Target, the sulfurtransferase TusD from Gammaproteobacteria: MSSLSYCLLVTGPAYGTQQASSAYQFAQALVASDHKLHSVFFYREGVQNGNRLVAPASDEFDLVRAWQAMATQHQCNLFICVAAALRRGVADEQQANELNLSAANLADGFELSGLGSLAEAMMLCDRVVQF

Starting nanobody (VHH): QLQLVESGGGLVQAGGSLRLSCTASGSTIFMGWFRQGPGKEREFVASIDWDEGDTYYVDSVKGRFTISRDNAKNTLYLQMNSLKSEDTAVYYCAALKSGSGENQLHWGKGTRVTVSS

A model of the two together, with the target as the first chain:
Amino acid sequence: MSSLSYCLLVTGPAYGTQQASSAYQFAQALVASDHKLHSVFFYREGVQNGNRLVAPASDEFDLVRAWQAMATQHQCNLFICVAAALRRGVADEQQANELNLSAANLADGFELSGLGSLAEAMMLCDRVVQF
Amino acid sequence: QLQLVESGGGLVQAGGSLRLSCTASGSTIFMGWFRQGPGKEREFVASIDWDEGDTYYVDSVKGRFTISRDNAKNTLYLQMNSLKSEDTAVYYCAALKSGSGENQLHWGKGTRVTVSS
């Protein structure tokens, strides 16, 4: 079977629904197979997966850090929609400075990006899976 | 099963304007316009978040093209002003269906835009 490349679209937050945890489990299955995880695009409420201020309970899975580890280990892109992020209080240093926000909270390994990056990923990937 | 129907293409002189429309048969999370010029690969032009209205344009069309939508009619628009010969292409509407699970970018059949000098 040929190797396929995947783009995942995550619209749910790190906690409160199972959308993001399901996406992470799917991503783990992809990287454990011969398939390639090209990118994960976090959109709508999904931008909260890149909020480094998320502090789960000691007995909860730390999904934000899990995404960071996956990106490093498998060199996949973690894109966060910039407009959706800023609207929901997730910002990197550049945006925080430009907008005079009191802090930046984007977790390392995530990148703010526009919808153009999503469009390009969808053209390059063999599959798109939405969570 | 998502169907996309484009219209509004035609022949126009440089400096002129055209308005493209695309009607979707179902709910979408993302819609956008792509184009394919003669002898070129299909390229991204502009996109819009269906619910929140965020827009993005490639640099070559910024200030000349405006993407918009009418959520009630499931219709996407592209207002193209100050058209140049390099804008000549088949313009495709593309959309990502709403809902979880396996998905693919859905494409319309395209509408031809020809800009003459």
């Amino acid at each position: 079977m040929s190797s396929l490349s995947y783009c995942l679209l995550v619209t749910g937050p790190a906690y409160g629904t199972q959308q993001a945890s399901s996406a992470y489990q799917f991503a783990q299955a992809l990287v454990a197979s011969d398939h390639k995880l090209h990118s994960v695009f976090f959109y709508r409420e999904g931008v909260q997966n890149g909020n480094r201020l998320v502090a789960p309970a000691s007995d909860e899975f730390d999904l934000v850090r899990a995404w960071q580890a996956m990106a490093t280990q498998h060199q996949c892109n973690l894109f966060i929609c910039v407009a959706a992020a800023l609207r929901r209080g997730v910002a990197d240093e550049q945006q925080a400075n430009e907008l005079n926000l009191s802090a930046a909270n984007l977790a390392d390994g995530f990148e703010l990006s526009g919808l153009g990056s999503l469009a390009e990923a969808m053209m390059l990937c063999d599959r798109v899976v939405q969570f | 099963q998502l169907q996309l129907v484009e219209s509004g293409g035609g022949l126009v002189q440089a400096g002129g304007s055209l308005r493209l429309s695309c009607t979707a048969s179902g709910s979408t999370i993302f819609m956008g316009w792509f184009r394919q010029g003669p002898g070129k690969e299909r390229e991204f032009v502009a996109s819009i978040d269906w619910d929140e209205g965020d827009t993005y344009y490639v640099d070559s069309v910024k200030g000349r093209f405006t993407i918009s939508r009418d959520n009630a009619k499931n219709t996407l628009y592209l207002q193209m002003n100050s058209l140049k010969s390099e804008d000549t292409a088949v313009y495709y509407c593309a959309a990502l269906k709403s809902g979880s699970g396996e998905n693919q970018l859905h494409w319309g059949k395209g509408t031809r835009v020809t800009v003459s000098s």

The site on TusD centres on a largely hydrophobic helix bearing Leu115, Leu118, Ala119, Met122 and Met123. Nearby lie target Tyr43, the basic Arg44, Arg87 and Arg88, and a strand from Arg127 to Gln130 that pairs with the nanobody's CDR3 loop.

All structures and effects on binding are model predictions, untested by experiment. Numbering is sequential along each chain. Below, residues belong to the binder unless assigned to the target, and the reference is the best design so far, initially the starting one.

## Step 1: positions 29 and 103

Ile29Phe + Asn103Ser is predicted to be neutral for binding, so the reference stands. Phe29 keeps isoleucine's contacts with target Tyr43 and Arg44 and also reaches target Leu9 and Thr11, without evident benefit. Ser103 retains the hydrogen bond to target Val128, which involves only backbone atoms.

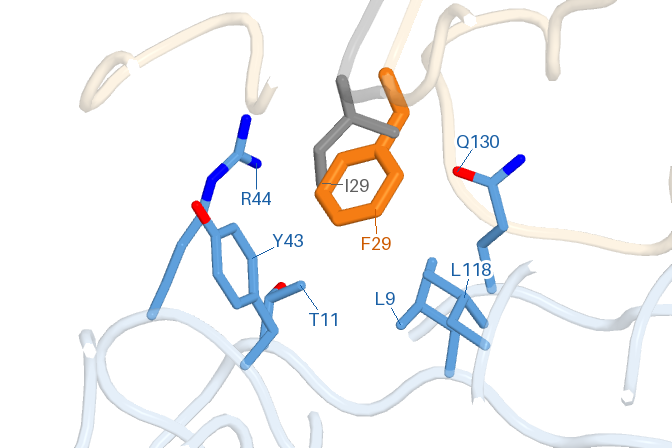
Ile29Phe near target Leu9, Thr11, Tyr43 and Arg44, with the old side chain gray, the new one orange and target residues blue. Each close-up shows one of several predicted models, with close polar atoms joined by dashes; the description keeps to bonds found in a majority of the models.

## Step 2: positions 29 and 30

In the Ile29Leu + Phe30Tyr variant, modelled recognition is about the same, and neither substitution is kept. Leu29 still lies against target Tyr43 but meets target Arg44 through a backbone hydrogen bond. Tyr30 trades target Ala119 for Leu115 while holding Met122, apparently an even exchange.

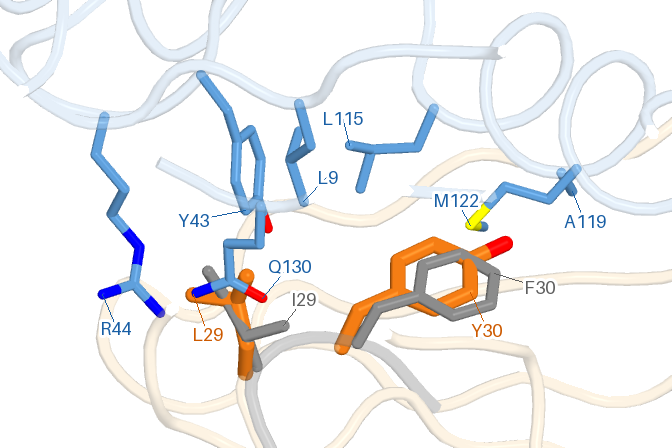
Ile29Leu + Phe30Tyr with target Tyr43, Arg44, Leu115, Ala119 and Met122.

## Step 3: positions 54 and 103

When Asp54Gly + Asn103Tyr enters the reference, predicted binding declines. Glycine gives up aspartate's salt bridge to target Arg87 and its contact with target Ala83, while Asp49 loses its bridge to target Arg44. Tyr103 adds packing against target Gln130. Lost charge pairing may be responsible, though the tyrosine could share the blame.

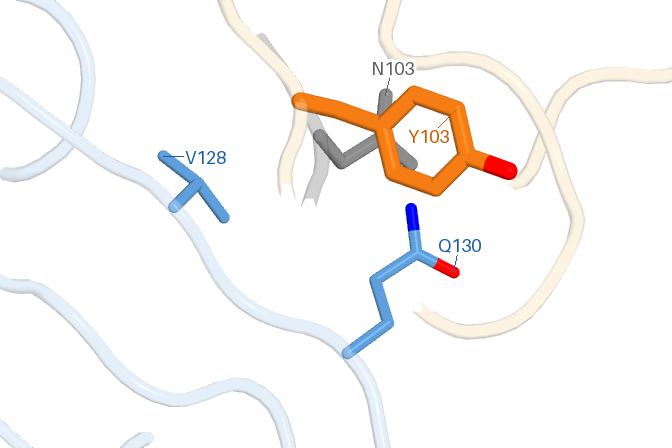
Asn103Tyr beside target Val128 and Gln130.

## Step 4: positions 103 and 105

Asn103Ser + Leu105Phe moves computed binding essentially nowhere and is set aside. Ser103 adds a hydrogen bond to target Gln130. Where Leu105 touches only target Met122, Phe105 also covers target Ala119 and Met123, yet the broader contact brings no clear advantage.

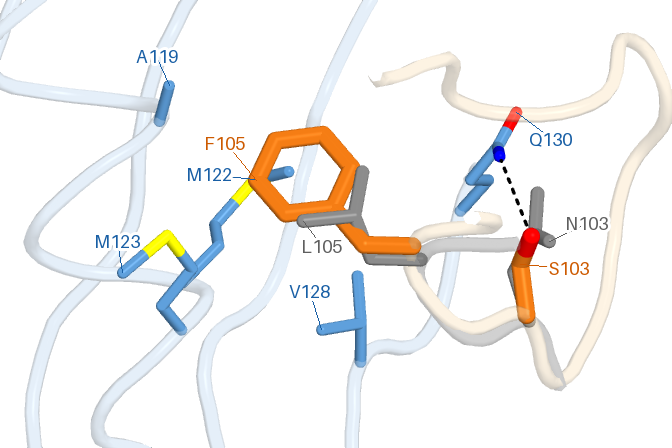
Asn103Ser + Leu105Phe with target Ala119, Met122, Met123, Val128 and Gln130.

## Step 5: positions 29 and 103

Ile29Glu + Asn103Phe is expected to be severely detrimental to binding. No reliable complex emerges, so contacts cannot explain the loss. The pair puts a charge where isoleucine rests on target Tyr43 and Arg44, and a bulky ring beside the target strand; either might interfere.

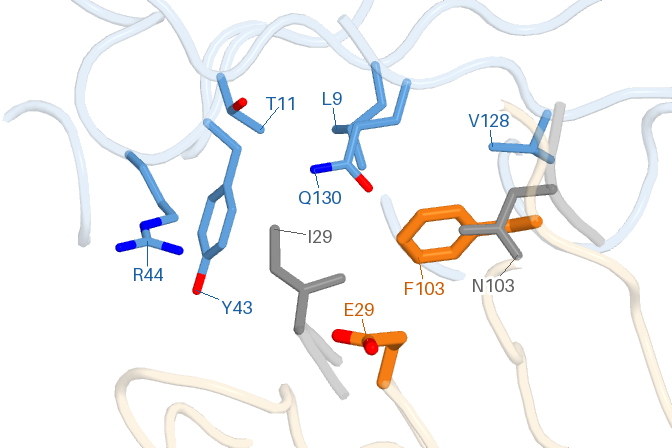
Ile29Glu + Asn103Phe with target Tyr43, Arg44, Val128 and Gln130.

## Step 6: positions 98 and 103

With Ser98Gln + Asn103Tyr, predicted recognition is poorer. Ser98 only grazes target Gln130, and glutamine finds no lasting partner. Tyr103 preserves the backbone bond to target Val128. The contacts show no clear cause, although another decline with Tyr103 suggests that bulk is unwelcome there.

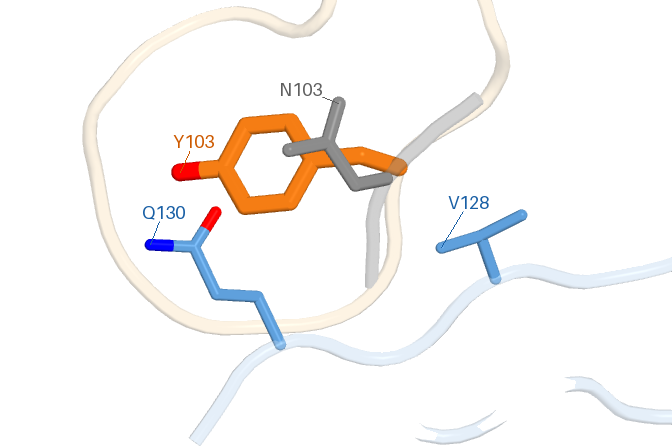
Asn103Tyr next to target Val128 and Gln130.

## Step 7: positions 49 and 96

On introducing Asp49Arg + Leu96Ile, modelled binding falls sharply, and the nanobody cannot be placed with confidence. In the reference, Asp49 hydrogen-bonds to target Tyr43 and pairs with target Arg44, while Leu96 contacts target Met122 and Val128. Repulsion between arginines is plausible, but this step does not separate the substitutions.

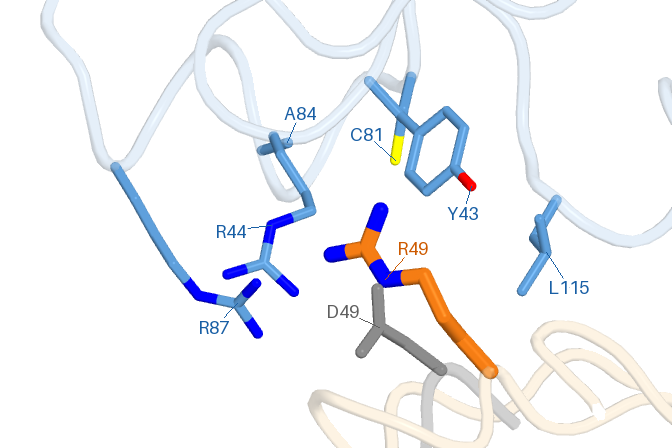
Asp49Arg among target Tyr43, Arg44, Cys81 and Arg87.

## Step 8: positions 30 and 49

Phe30Tyr + Asp49Tyr leaves predicted binding roughly level, and the reference is unchanged. Tyr49 forfeits aspartate's hydrogen bond and salt bridge but nestles against target Phe41, Tyr43, Cys81, Leu115 and Leu118. Tyr30 shifts from target Ala119 to Leu115 and Leu118. New packing may offset the lost polar interactions.

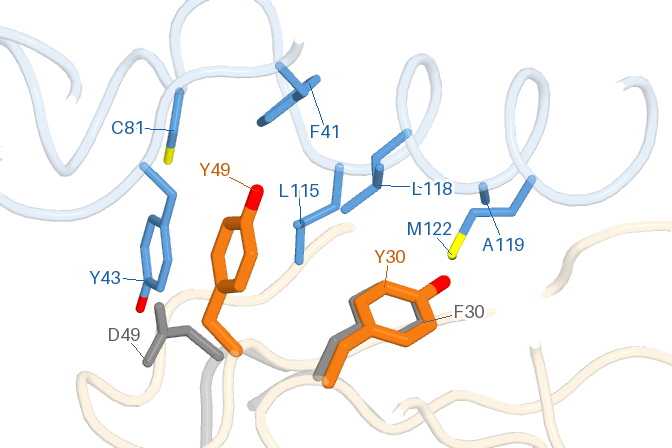
Phe30Tyr + Asp49Tyr with target Phe41, Tyr43, Cys81, Leu115 and Leu118.

## Step 9: positions 96 and 103

Leu96Tyr + Asn103Ser is predicted to harm binding. Tyr96 adds target Leu9 to leucine's partners, target Met122 and Val128, and Ser103 keeps its backbone bond, but Ile29 leaves target Arg44. A large ring with a polar tip may fit this hydrophobic patch poorly.

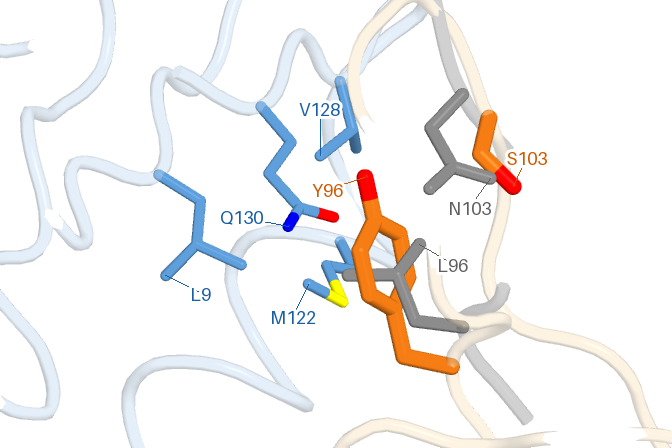
Leu96Tyr + Asn103Ser with target Leu9, Met122, Val128 and Gln130.

## Step 10: positions 56 and 101

The Tyr56Leu + Gly101Asn variant is computed to recognise TusD less well. Leu56 covers target Leu115 and Gly116 as tyrosine does. Asn101, however, loses glycine's backbone bond to target Gln130, and Glu102 loses its salt bridge to target Arg127. The loop may depend on glycine's conformational freedom.

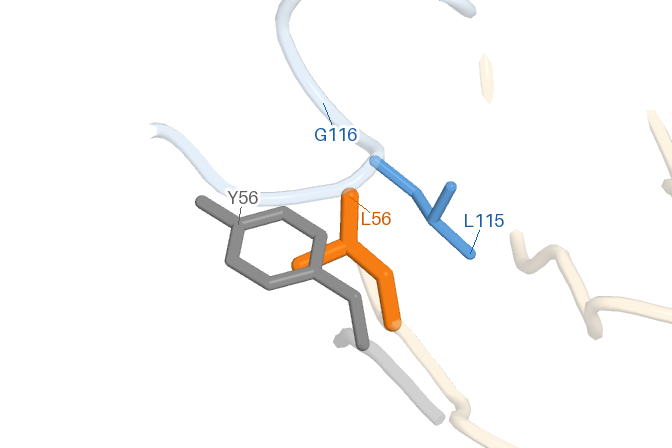
Tyr56Leu beside target Leu115 and Gly116.

## Step 11: positions 97 and 103

When Lys97Gly + Asn103Ser is introduced, predicted binding improves, and this becomes the reference. Lys97 scarcely reaches target Gln130, whereas the Gly97 backbone hydrogen-bonds to it. Ser103 bonds to the same glutamine, and Leu96 packs against it. Similar contacts appear in the neutral step 4, so they are an incomplete explanation; glycine may let the loop settle with less strain.

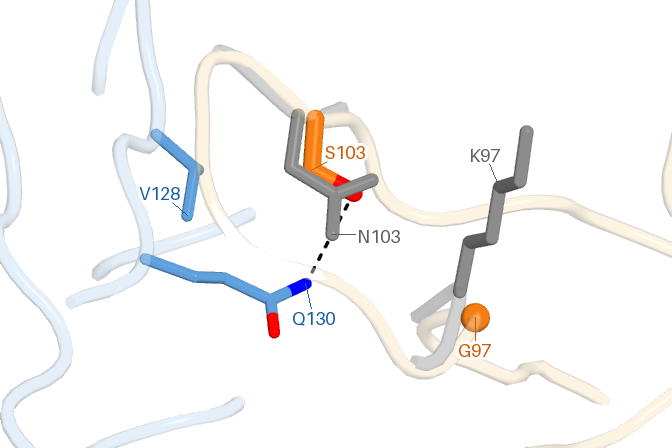
Lys97Gly + Asn103Ser with target Val128 and Gln130.

## Step 12: positions 49 and 54

Asp49Ser + Asp54Ser pushes modelled binding downward. Ser49 still hydrogen-bonds to target Tyr43, but the salt bridges to target Arg44 and Arg87 disappear, and Ser54 merely brushes the surface. Unlike Tyr49, these small side chains offer little packing in return, which probably accounts for the decline.

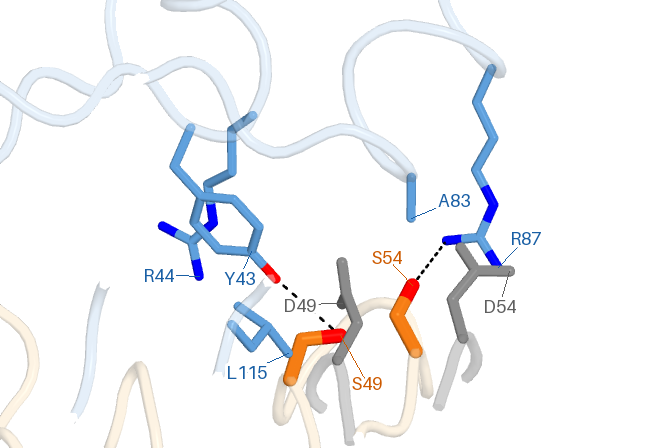
Asp49Ser + Asp54Ser with target Tyr43, Arg44, Ala83 and Arg87.

## Step 13: positions 29 and 101

Ile29Glu + Gly101Leu is expected to weaken binding. Glu29 gains a salt bridge to target Arg44 but abandons isoleucine's packing against target Leu9 and Tyr43. Leu101 touches target Phe131 and loses the backbone bond to target Gln130. Either loss could outweigh the new charge pair.

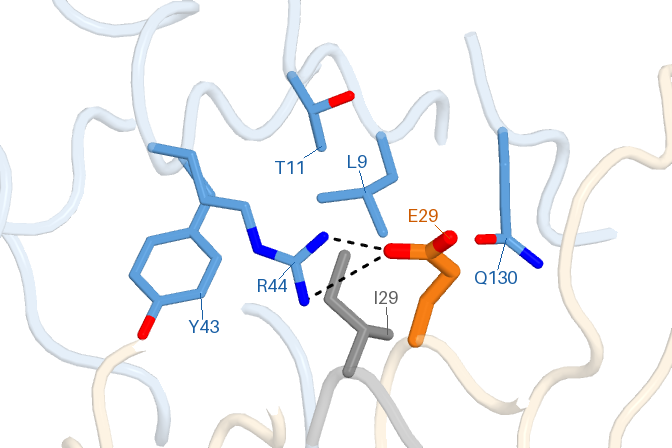
Ile29Glu near target Leu9, Tyr43, Arg44 and Gln130.

## Step 14: positions 101 and 103

In the Gly101Asn + Ser103Leu variant, predicted recognition is far poorer. Both backbone bonds to the target strand survive, but Leu103 replaces serine's hydrogen bond to target Gln130 with simple packing. Ile29 also withdraws from target Leu9 and Tyr43, hinting at a disturbance beyond the loop.

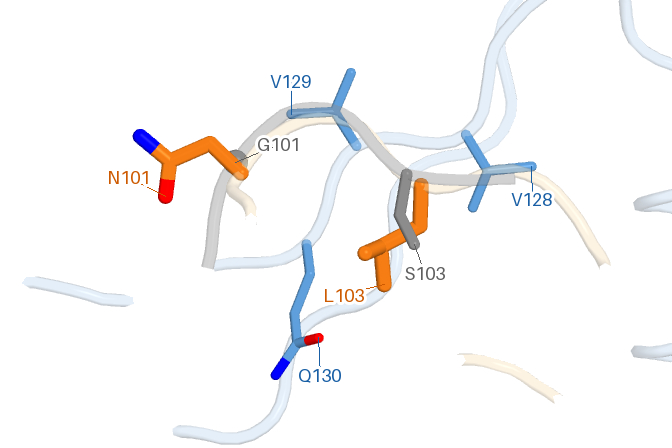
Gly101Asn + Ser103Leu along target Val128, Val129 and Gln130.

## Step 15: positions 52 and 105

Once Glu52Arg + Leu105Phe is added, computed binding drops steeply, with no trustworthy bound arrangement. Glu52 pairs with target Arg87 and Arg88 in the reference, so arginine would face like charges. Since Phe105 is tolerated in step 4, the charge reversal is the likelier cause.

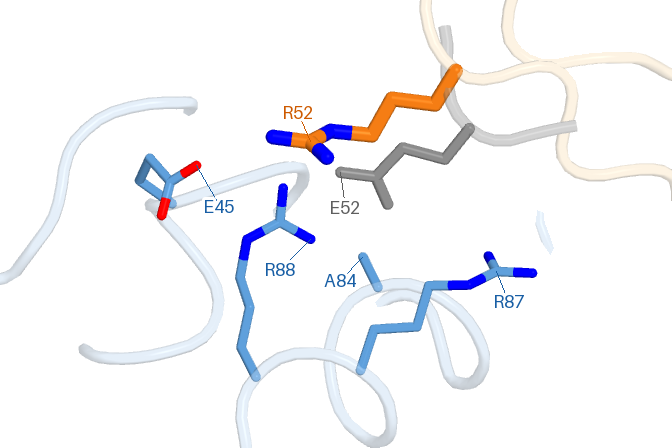
Glu52Arg near target Glu45, Ala84, Arg87 and Arg88.

## Step 16: positions 96 and 100

Leu96Ile + Ser100Thr pushes predicted binding upward, and both substitutions carry forward. Leu96 contacts target Met122 and Gln130, whereas Ile96 sits among target Leu9, Leu118, Met122 and Val128. Thr100 makes no steady contact, where serine just skims target Gln130. A snugger hydrophobic fit at 96 is a reasonable inference, though it is not tested alone.

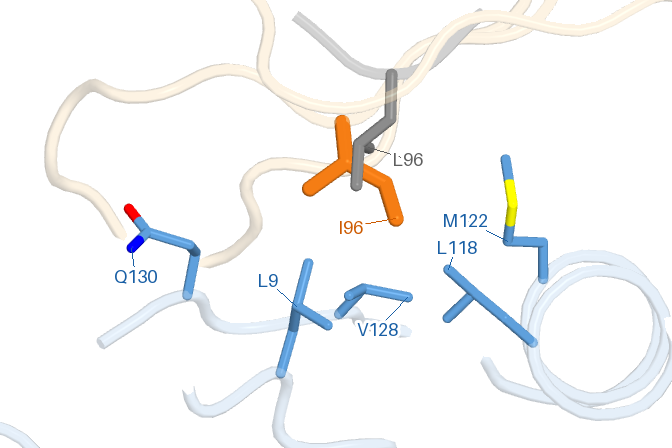
Leu96Ile among target Leu9, Leu118, Met122, Val128 and Gln130.

## Step 17: positions 30 and 96

Phe30Trp + Ile96His is predicted to be strongly detrimental to binding. Both positions lose target Leu118, and His96 also loses target Leu9, although Trp30 picks up target Ala119. Polar histidine probably suits this greasy patch badly, and the larger tryptophan may add crowding.

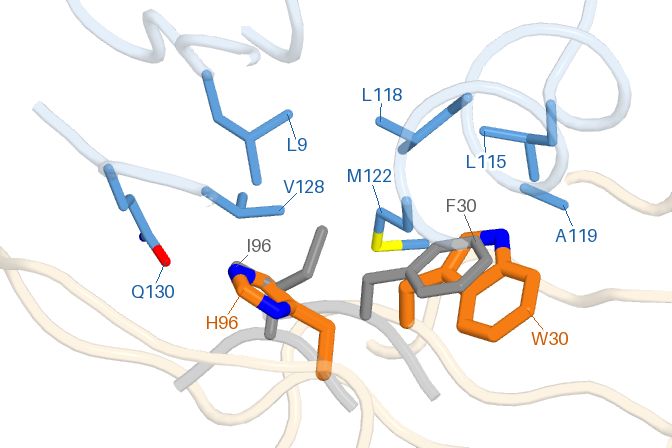
Phe30Trp + Ile96His with target Leu9, Leu115, Leu118 and Met122.

## Step 18: positions 31 and 56

With Met31Ala + Tyr56Val, modelled recognition is better, and the pair is kept. Val56 rests against target Leu115, which tyrosine hardly reaches in this reference, and Phe30 gains target Ala119. Neither residue at 31 has a steady target contact, so any contribution there is presumably indirect.

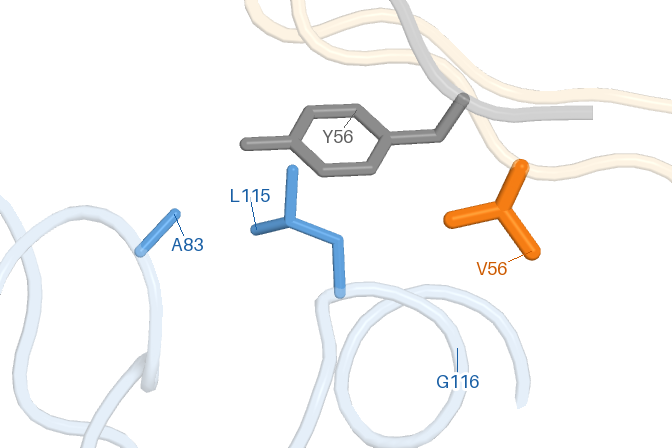
Tyr56Val beside target Ala83, Leu115 and Gly116.

## The resulting design

The best design overall comes from step 18: QLQLVESGGGLVQAGGSLRLSCTASGSTIFAGWFRQGPGKEREFVASIDWDEGDTVYVDSVKGRFTISRDNAKNTLYLQMNSLKSEDTAVYYCAAIGSGTGESQLHWGKGTRVTVSS

It carries Met31Ala + Tyr56Val + Leu96Ile + Lys97Gly + Ser100Thr + Asn103Ser. Its predicted binding is far better than that of the starting nanobody, and its interface is confidently modelled.

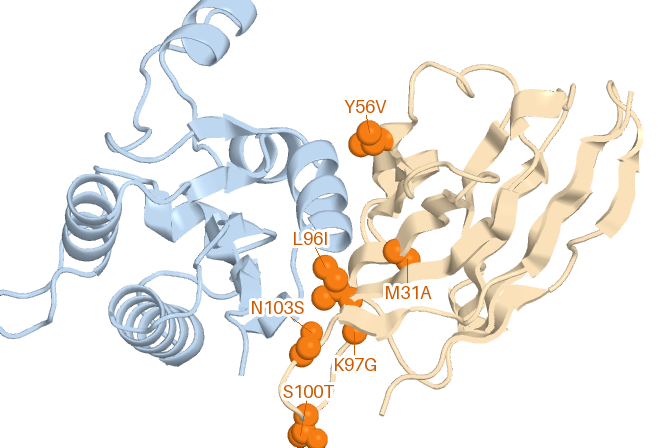
The final complex, with the target pale blue, the binder pale orange and side chains that differ from the start as orange spheres.

## What TusD wants from a binder

The predictions favor a hydrophobic centre, with Phe30, Phe34, Phe44, Val56 and Leu105 covering the target helix. Position 96 appears to prefer a branched aliphatic side chain, with isoleucine reaching target Leu9, Leu118, Met122 and Val128; variants with tyrosine or histidine there fare worse. Position 29 tolerates isoleucine, leucine or phenylalanine, while both glutamate variants decline.

They also favor acids facing the target's arginines: Asp51 for target Arg44, Glu52 for target Arg87 and Arg88, and Asp54 for target Arg87. Avoid arginine at 49 or 52, and avoid removing acids without compensating packing.

Along the target strand, the final design bonds through Ser103 and Gln104, while Glu102 pairs with target Arg127. Small residues are favored nearby, namely Gly97, Gly101 and Ser103, and every variant with a bulky residue at 103 or a replacement for Gly101 does worse. Because all substitutions come in pairs, these preferences for individual positions remain inferences.